Engineer: Which surface does this nanobody cover on its target, the hybrid sensory histidine kinase BarA from Rosistilla?

The target sequence, possibly a single domain, is MNEEHSLRFANALKRLSGDAELLTAMASIVSDDAPEIVTELETQLQAGDTTAIVAAAHKLKGMCSTFEEGHPVSLLEDVIHSARGGAVDEARITYSRCAPEIHELLQEIANLRDG

The starting nanobody is QVQLQESGGGLVQPGGSLRLSCAASGFDINDNVMNWVRQAPGEGREWVSSIRVFLNVTYYADSVKGRFTIARDNVKNTLYLLMDSLKSDDTAVYYCARSKTPPGYSINGIDSWGQGTQVTVSS

Backbone model:
């Protein structure tokens, strides 16, 4: 049953001109790739490597932005901004606040693949 | 030598509570993602909850959200699962597990498993 998924991502589908096959294909790519990027981001947040934090957060934001342009994806921009400014502890705190919601979003995206 | 030892399982009535523990040795949980996974009789393994320990970022399956709490004690190198409002559907063997892989998508990234502890919820 894909009716709830169509409603949740109706804006994303509209941005793709109603191409549900494309949306599903993108969901499959994100679901395949996002776990490694999340792992890299969390690893680099622990290490404090600001360049690597920025790179991983930017990749994750880009993948998620197809599906959600606002919260929680917009908080990844704050992670990037803090890391660019050398504020690693701020980046960690910001990530900790948004990560559960990013995880929920990624699960919702994965459900499109299964539907 | 990596070892994970679960304890705290048992028999409990619906609506009851249990606390599971997982003592880890041979590695520092602070460097890992730690996971609880359960397996009901005759079913596949189901991811329950995860924590990226260093960042204290926690994740929950929808089926347990609001009822279960994952926690850790870095000094004791121990992972916990606090289970409240238990239902018969929570009856399973609960495994503690280590991974480097992001939580919630797959158990394929788990590289170490405990022996499991039985939780039985029945009236």
């Amino acid at each position: 049953m894909n009716e709830e998924h169509s409603l949740r991502f109706a804006n994303a589908l509209k941005r793709l001109s109603g191409d549900a096959e494309l949306l599903t294909a993108m969901a499959s790519i994100v679901s395949d790739d996002a776990p490694e990027i999340v792992t890299e981001l969390e690893t680099q947040l622990q290490a404090g490597d600001t360049t690597a934090i920025v790179a991983a957060a930017h990749k994750l934001k880009g993948m998620c932005s197809t599906f959600e342009e606002g919260h929680p994806v917009s908080l990844l921009e704050d992670v990037i901004h803090s890391a660019r400014g050398g504020a690693v502890d701020e980046a960690r705190i910001t990530y900790s606040r948004c990560a559960p919601e990013i995880h929920e979003l990624l699960q919702e995206i994965a459900n499109l693949r299964d539907g | 030598q990596v070892q994970l030892q679960e304890s705290g399982g048992g028999l409990v009535q619906p609506g009851g509570s249990l606390r599971l523990s997982c003592a880890a040795s041979g590695f520092d949980i602070n460097d890992n993602v730690m996971n609880w996974v359960r397996q009901a009789p005759g079913e596949g393994r189901e991811w329950v909850s995860s924590i990226r320990v260093f960042l204290n970022v926690t994740y929950y399956a929808d089926s347990v959200k609001g009822r279960f709490t994952i926690a850790r004690d870095n000094v004791k190198n121990t992972l916990y699962l606090l289970m409240d409002s238990l239902k018969s559907d929570d009856t399973a063997v609960y495994y503690c597990a280590r991974s480097k892989t992001p939580p919630g998508y797959s158990i394929n990234g788990i590289d170490s498993w405990g022996q499991g502890t039985q939780v039985t919820v029945s009236s």

Analyst: It covers a helical face that mixes nonpolar and charged side chains. Its CDR2 loop lies around target Glu42, Leu45 and Tyr95, while CDR3 reaches target Pro35, His103 and Leu106. Numbering is sequential along each chain and follows no antibody scheme. All structures and outcomes here are computed predictions, untested by experiment. Each trial is compared with the parent, the best design so far.

Engineer: What happens with F54E in CDR2, plus P102M and P103H in CDR3?

Analyst: The variant scores far below the parent. In the parent, binder Phe54 rests against target Gln46 and Arg92, binder Pro102 meets target Pro35, Val38 and Thr39, and the binder Pro103 backbone hydrogen-bonds to target His103. The variant cannot be placed reliably, so its contacts are unknown. Lost packing or a looser loop could contribute.

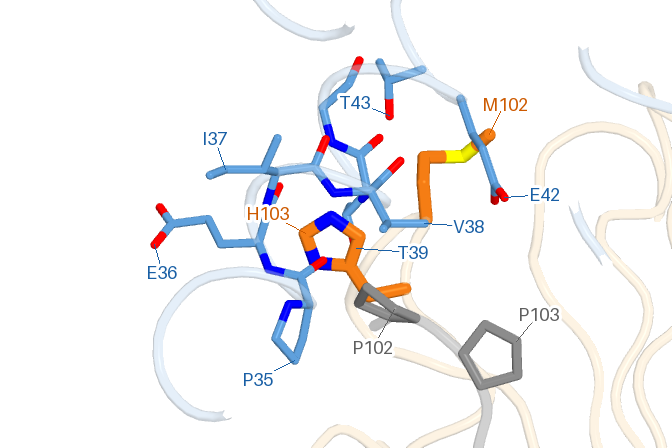
P102M and P103H are overlaid on the parent's pose near target Pro35, Val38 and Thr39, with old side chains gray, new ones orange and target residues blue. Throughout, dashed lines are the polar contacts of just the one model drawn; some don't hold up in repeat predictions, and the text doesn't count them.

Engineer: How does Y105W in CDR3 fare?

Analyst: It scores above the parent and is carried forward. Binder Tyr105 touches target Pro35 and Leu106; tryptophan keeps both and adds Val38 and His103. Binder framework residue Trp47 also meets target His103. The larger ring probably covers this mostly nonpolar patch more fully.

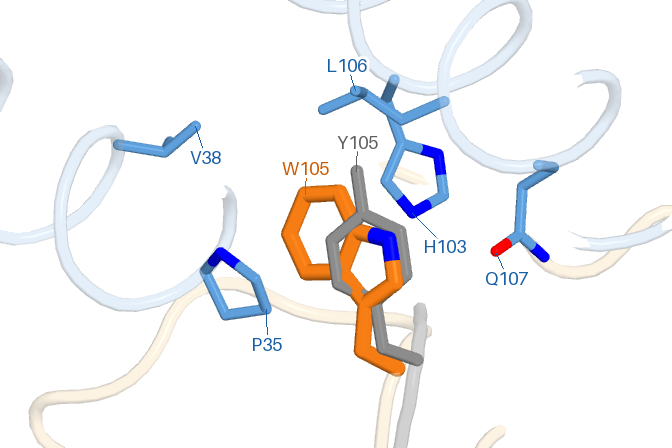
Y105W is shown with target Pro35, Val38, His103 and Leu106.

Engineer: And T101Q with G104F, in the same loop?

Analyst: Together they score above the parent, so both stay. Where threonine only grazes target Thr39, binder Gln101 packs against it and forms a hydrogen bond. Binder Phe104 replaces a glycine with little contact and reaches target Pro35, Val38, His103 and Leu106, while binder Trp105 trades target His103 for Ser31 and Ala110. Either mutation could supply the gain.

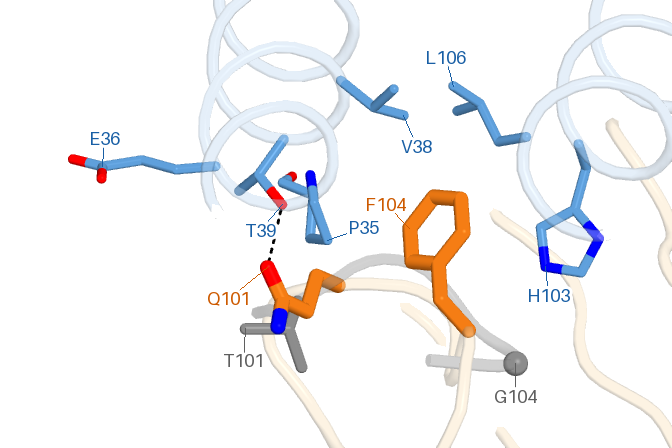
G104F and T101Q appear beside target Pro35, Val38, Thr39, His103 and Leu106.

Engineer: What about R52N and V57I in CDR2, with G109Y in CDR3?

Analyst: That scores about level with the parent, which stays. Binder Arg52's salt bridge to target Glu42 becomes a hydrogen bond from asparagine. Binder Ile57 keeps valine's partners, and binder Tyr109 gains contact with target Pro35. The added packing may offset the lost charge pairing.

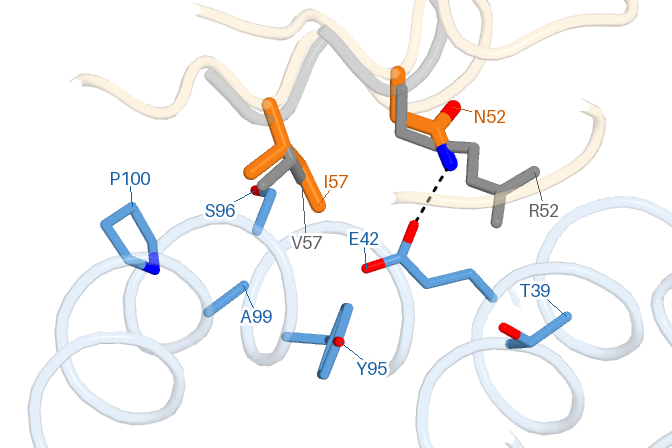
V57I and R52N are drawn with target Glu42, Tyr95, Ser96, Ala99 and Pro100.

Engineer: What comes of N30S in CDR1, together with L55V and P102G?

Analyst: The result scores far below the parent. Binder Asn30 and Pro102 only brush the target in the parent, whereas Leu55 in CDR2 nestles among target Glu42, Leu45, Arg92 and Tyr95. No dependable pose emerges for the variant. Valine may be too short there, though glycine could also loosen CDR3.

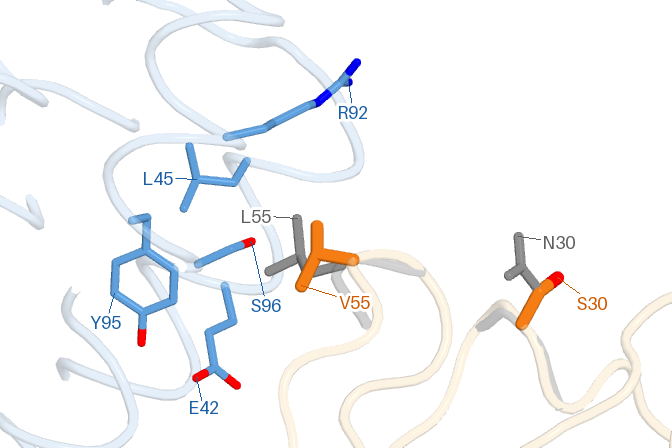
L55V and N30S are overlaid on the parent's pose near target Glu42, Leu45, Arg92 and Tyr95.

Engineer: What does L55I do alone?

Analyst: It scores below the parent. Isoleucine keeps leucine's packing partners and adds target Gln46, but the backbone hydrogen bond to target Ser96 disappears. Binder Phe54 also loses target Arg92, and binder Asp31 its bond to target Gln46. Branching next to the backbone may fit this site less well.

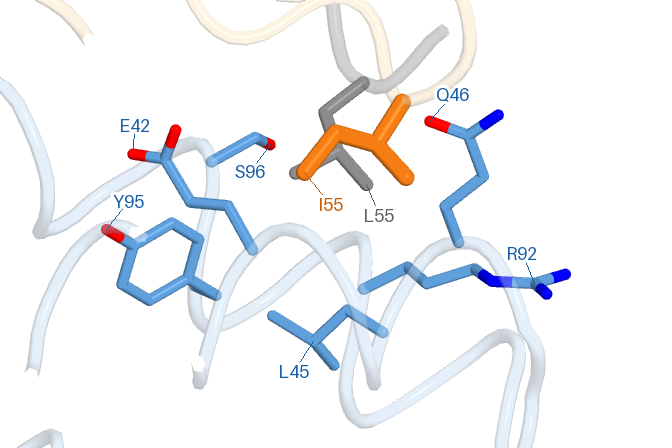
L55I is shown among target Glu42, Leu45, Gln46, Arg92, Tyr95 and Ser96.

Engineer: How about D31N with G109Y?

Analyst: The pair scores below the parent. In CDR1, binder Asn31 retains aspartate's hydrogen bond to target Gln46, while binder Tyr109 just skims target Pro35. Binder Pro103 loses its bond to target His103, and binder Phe104 leaves target Pro35 and Val38, which suggests a disturbed CDR3.

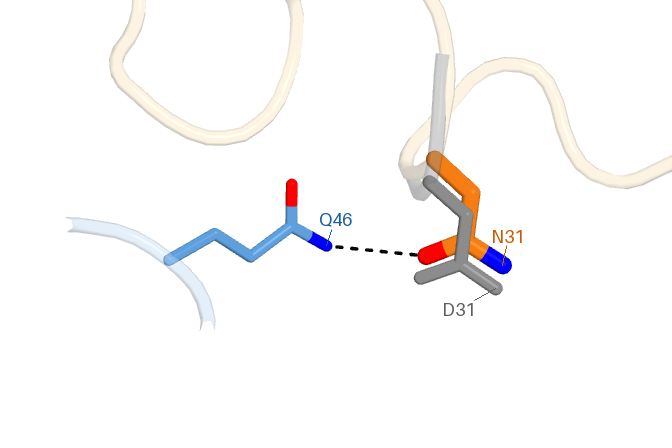
D31N appears beside target Gln46.

Engineer: And T58P in CDR2 with P103G?

Analyst: This trial also scores below the parent. Binder position 58 hardly reaches target Pro100 with either side chain. Binder Gly103 lacks proline's backbone bond to target His103, and neighbouring Phe104 loses target Pro35, Val38 and Leu106. The loop seems to settle differently in this combination, but neither mutation is isolated.

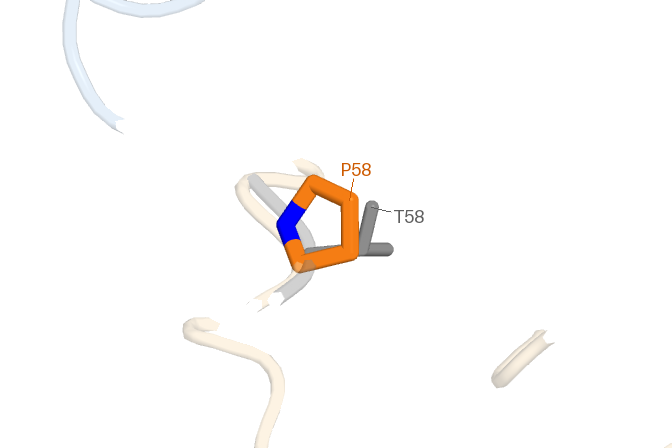
T58P is shown with no target residue close enough to draw.

Engineer: What happens when R52P accompanies L55V?

Analyst: The design scores far below the parent. Proline removes the charge that pairs with target Glu42 and constrains the CDR2 backbone, while valine shortens the side chain facing target Leu45 and Tyr95. Both are plausible causes, but the modelled placement is too uncertain to give new contacts.

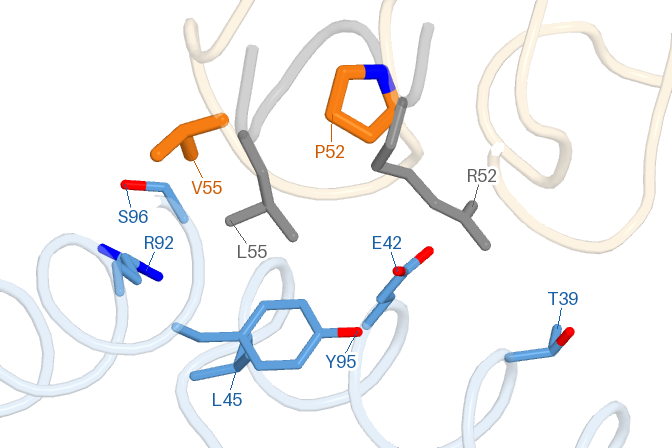
L55V and R52P are drawn with target Glu42, Leu45, Arg92 and Tyr95.

Engineer: What about D31N by itself?

Analyst: It scores about the same as the parent and is not kept. Both side chains hydrogen-bond to target Gln46, so the charge appears dispensable. The earlier drop with D31N and G109Y therefore points to the tyrosine, or to the pairing, in that setting.

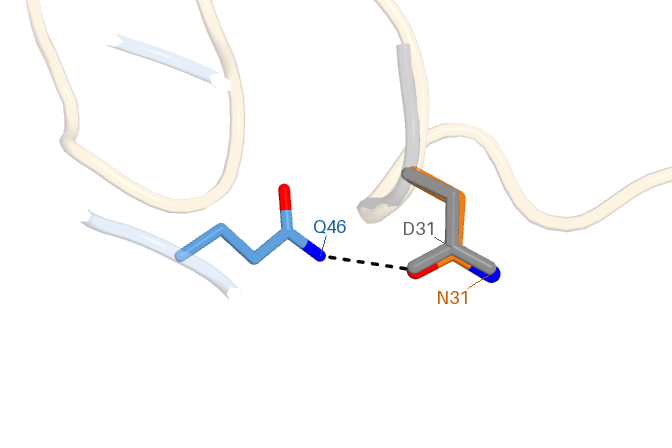
D31N is shown with target Gln46.

Engineer: How do F104P and W105F fare?

Analyst: They score below the parent. Binder Pro104 touches target His103 and Gln107, giving up Pro35, Val38 and Leu106. Binder Phe105 keeps target Leu106 and exchanges Ser31 and Ala110 for Pro35 and His103. The smaller pair probably covers less of the nonpolar patch.

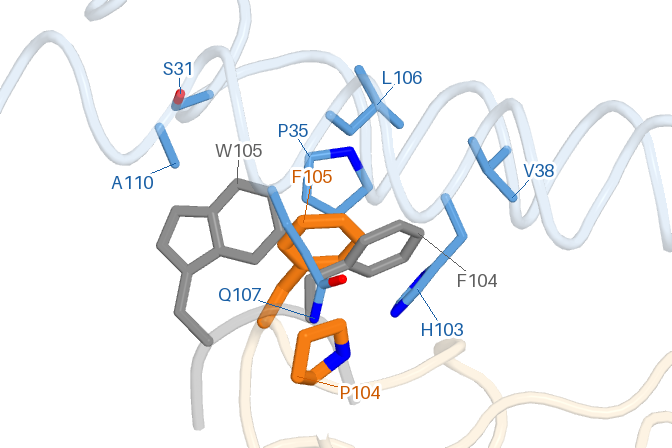
W105F and F104P appear with target Pro35, Val38, His103, Leu106 and Gln107.

Engineer: And P102R?

Analyst: It scores below the parent. Binder Pro102 only grazes target Glu42, and arginine gains a backbone hydrogen bond to target Thr39. However, binder Asp31, Leu55 and Val57 lose their respective contacts with target Gln46, Tyr95 and Pro100. A local gain may come at the cost of fit elsewhere.

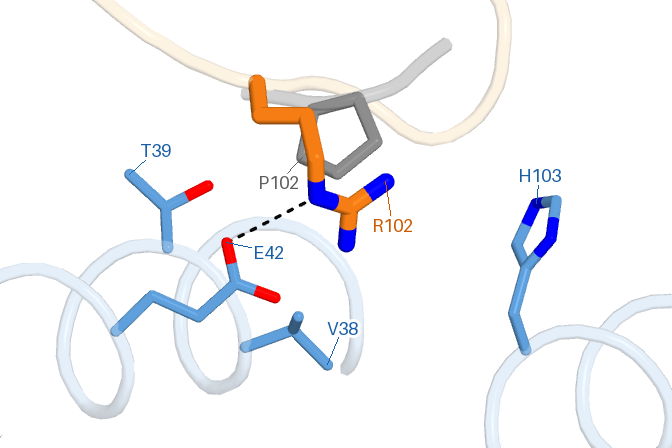
P102R is drawn near target Val38, Thr39, Glu42 and His103.

Engineer: What follows from D31Q, Q101Y and P103H?

Analyst: The combination scores below the parent. Each mutated position loses its hydrogen bond, to target Gln46, Thr39 and His103 respectively. The new glutamine makes only faint contact, and neither new ring settles on the target. Those uncompensated losses may explain the drop.

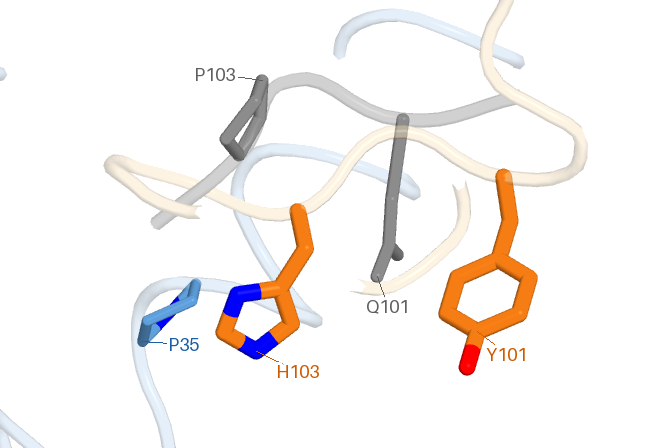
Q101Y and P103H are shown near target Pro35, with the parent overlaid on the variant's pose.

Engineer: What about Y59V in CDR2 with F104E?

Analyst: They score roughly even with the parent, which is retained. Binder Val59 still touches target His103 but loses tyrosine's contact with target Pro100 and its hydrogen bond to target Glu42. Binder Glu104 swaps phenylalanine's broad packing for a hydrogen bond to target His103. The contacts do not explain why these losses cost so little.

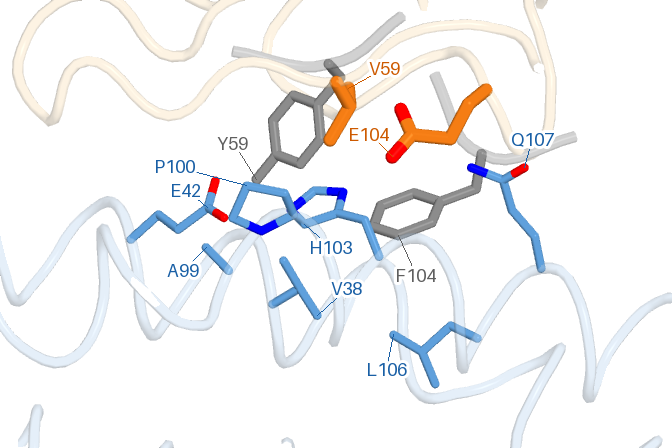
F104E and Y59V appear with target Val38, Glu42, Pro100, His103 and Leu106.

Engineer: How do K100T, P103G and G109Y do together in CDR3?

Analyst: This design scores above the parent and replaces it. Binder Thr100, like lysine, only brushes target Thr39; binder Gly103 gives up the backbone bond to target His103; and binder Tyr109 has no stable contact. Elsewhere, binder Trp47, Tyr59 and Gln101 gain target His103, Ala99 and Pro35 respectively, while some CDR2 contacts lapse. The benefit may be indirect, through loop shape. P103G and G109Y both appear in lower-scoring variants too, so context seems to matter.

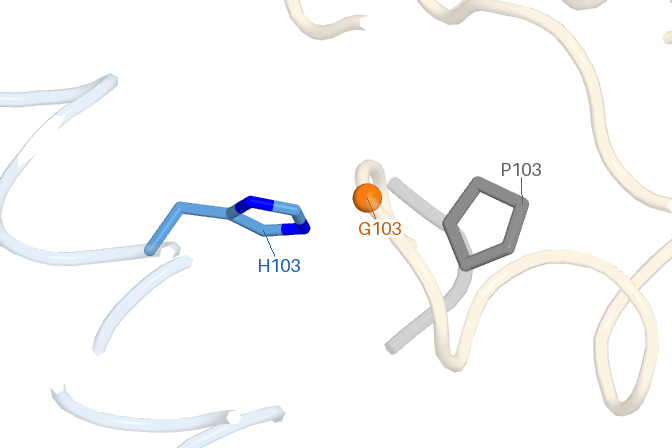
P103G is shown beside target His103.

Engineer: What does Y59L do?

Analyst: Leucine scores below the parent. It keeps target Pro100 and His103 but loses Ala99, and has no hydroxyl to bond with target Glu42. Binder Phe104 also loses its backbone bond to target His103. Tyrosine seems useful in this parent, although the level result with Y59V and F104E suggests its hydrogen bond is not always needed.

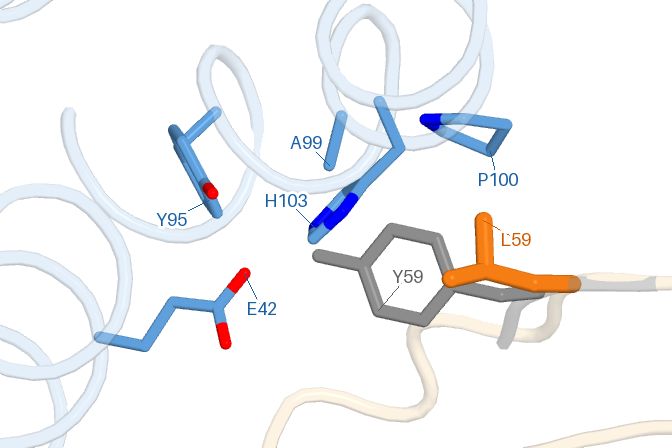
Y59L is drawn with target Glu42, Ala99, Pro100 and His103.

Engineer: And T100K, F104G and W105Y, which restore the starting residues?

Analyst: They score far below the parent. Binder Phe104 in this parent lies against target His103, Leu106, Gln107 and Ala110, and glycine gives up nearly all of that. Binder Tyr105 gains a hydrogen bond to target His103 but loses Val38, while binder position 100 stays marginal. Reduced aromatic coverage is the likeliest cause, though it is not isolated.

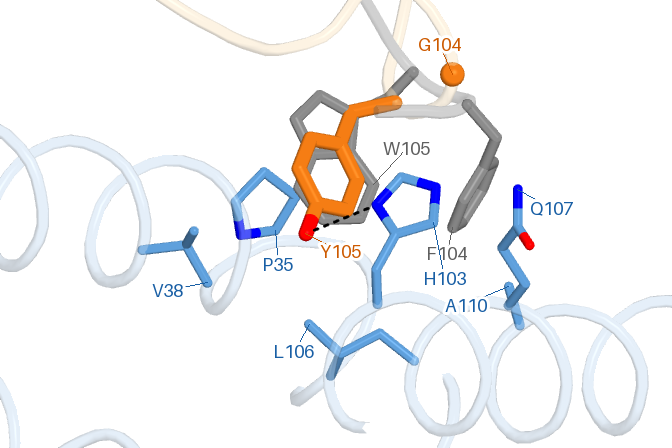
W105Y and F104G appear with target Pro35, Val38, His103, Leu106, Gln107 and Ala110.

Engineer: What happens with L55D and T100K?

Analyst: That variant scores far below the parent. It has no trustworthy pose to read contacts from. Aspartate would put a negative charge against target Leu45 and Tyr95 and beside the like-charged Glu42, which probably matters more than the mutation at peripheral binder position 100.

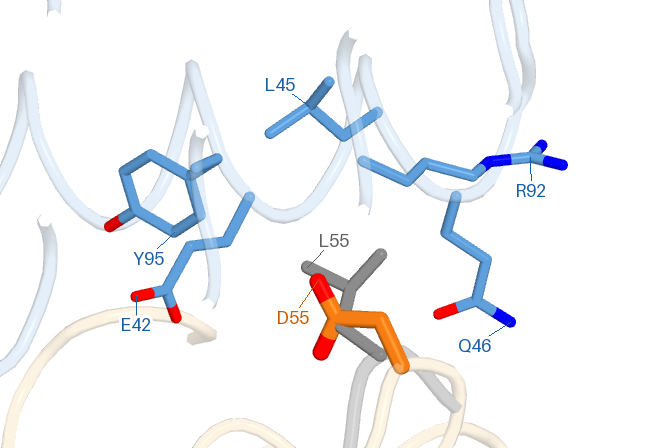
L55D is overlaid on the parent's pose among target Glu42, Leu45, Arg92 and Tyr95.

Engineer: Which design is best overall?

Analyst: The one carrying K100T, T101Q, P103G, G104F, Y105W and G109Y. It scores far above the start, and its interface is predicted with confidence.

Its sequence is QVQLQESGGGLVQPGGSLRLSCAASGFDINDNVMNWVRQAPGEGREWVSSIRVFLNVTYYADSVKGRFTIARDNVKNTLYLLMDSLKSDDTAVYYCARSTQPGFWSINYIDSWGQGTQVTVSS

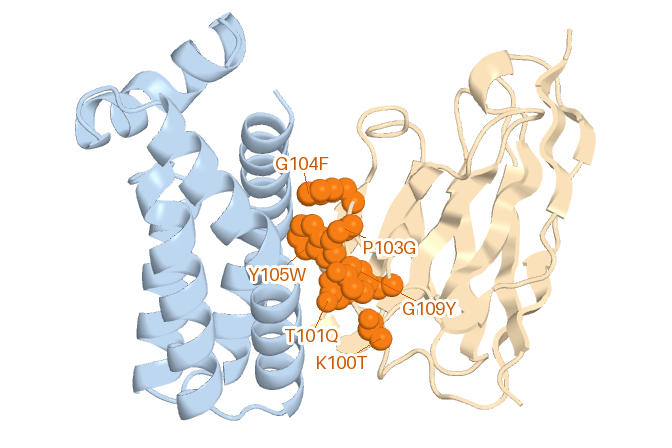
The whole final complex shows the target in pale blue and the binder in pale orange, with side chains that differ from the start as orange spheres.

Engineer: So what does this target want from a binder?

Analyst: The predictions favor broad aromatic coverage from CDR3. Binder Trp105, over target Pro35, Val38, His103 and Leu106, has the clearest support. Phe104 beside it extends the packing, although glutamate is tolerated there alongside Y59V.

In CDR2, they favor leucine at binder position 55, against target Leu45 and Tyr95, and tyrosine at 59, which both packs and bonds to target Glu42. Binder Arg52 pairs with that same glutamate, binder Phe54 covers target Gln46 and Arg92, and binder Lys65 pairs with target Glu104, though no trial isolates these. At binder position 31, either aspartate or asparagine serves target Gln46.

The predictions argue against shrinking both CDR3 aromatics, putting arginine at binder position 102, or replacing binder Leu55, even with isoleucine. A new hydrogen bond is not enough to favor a design that loses packing across the rest of this face.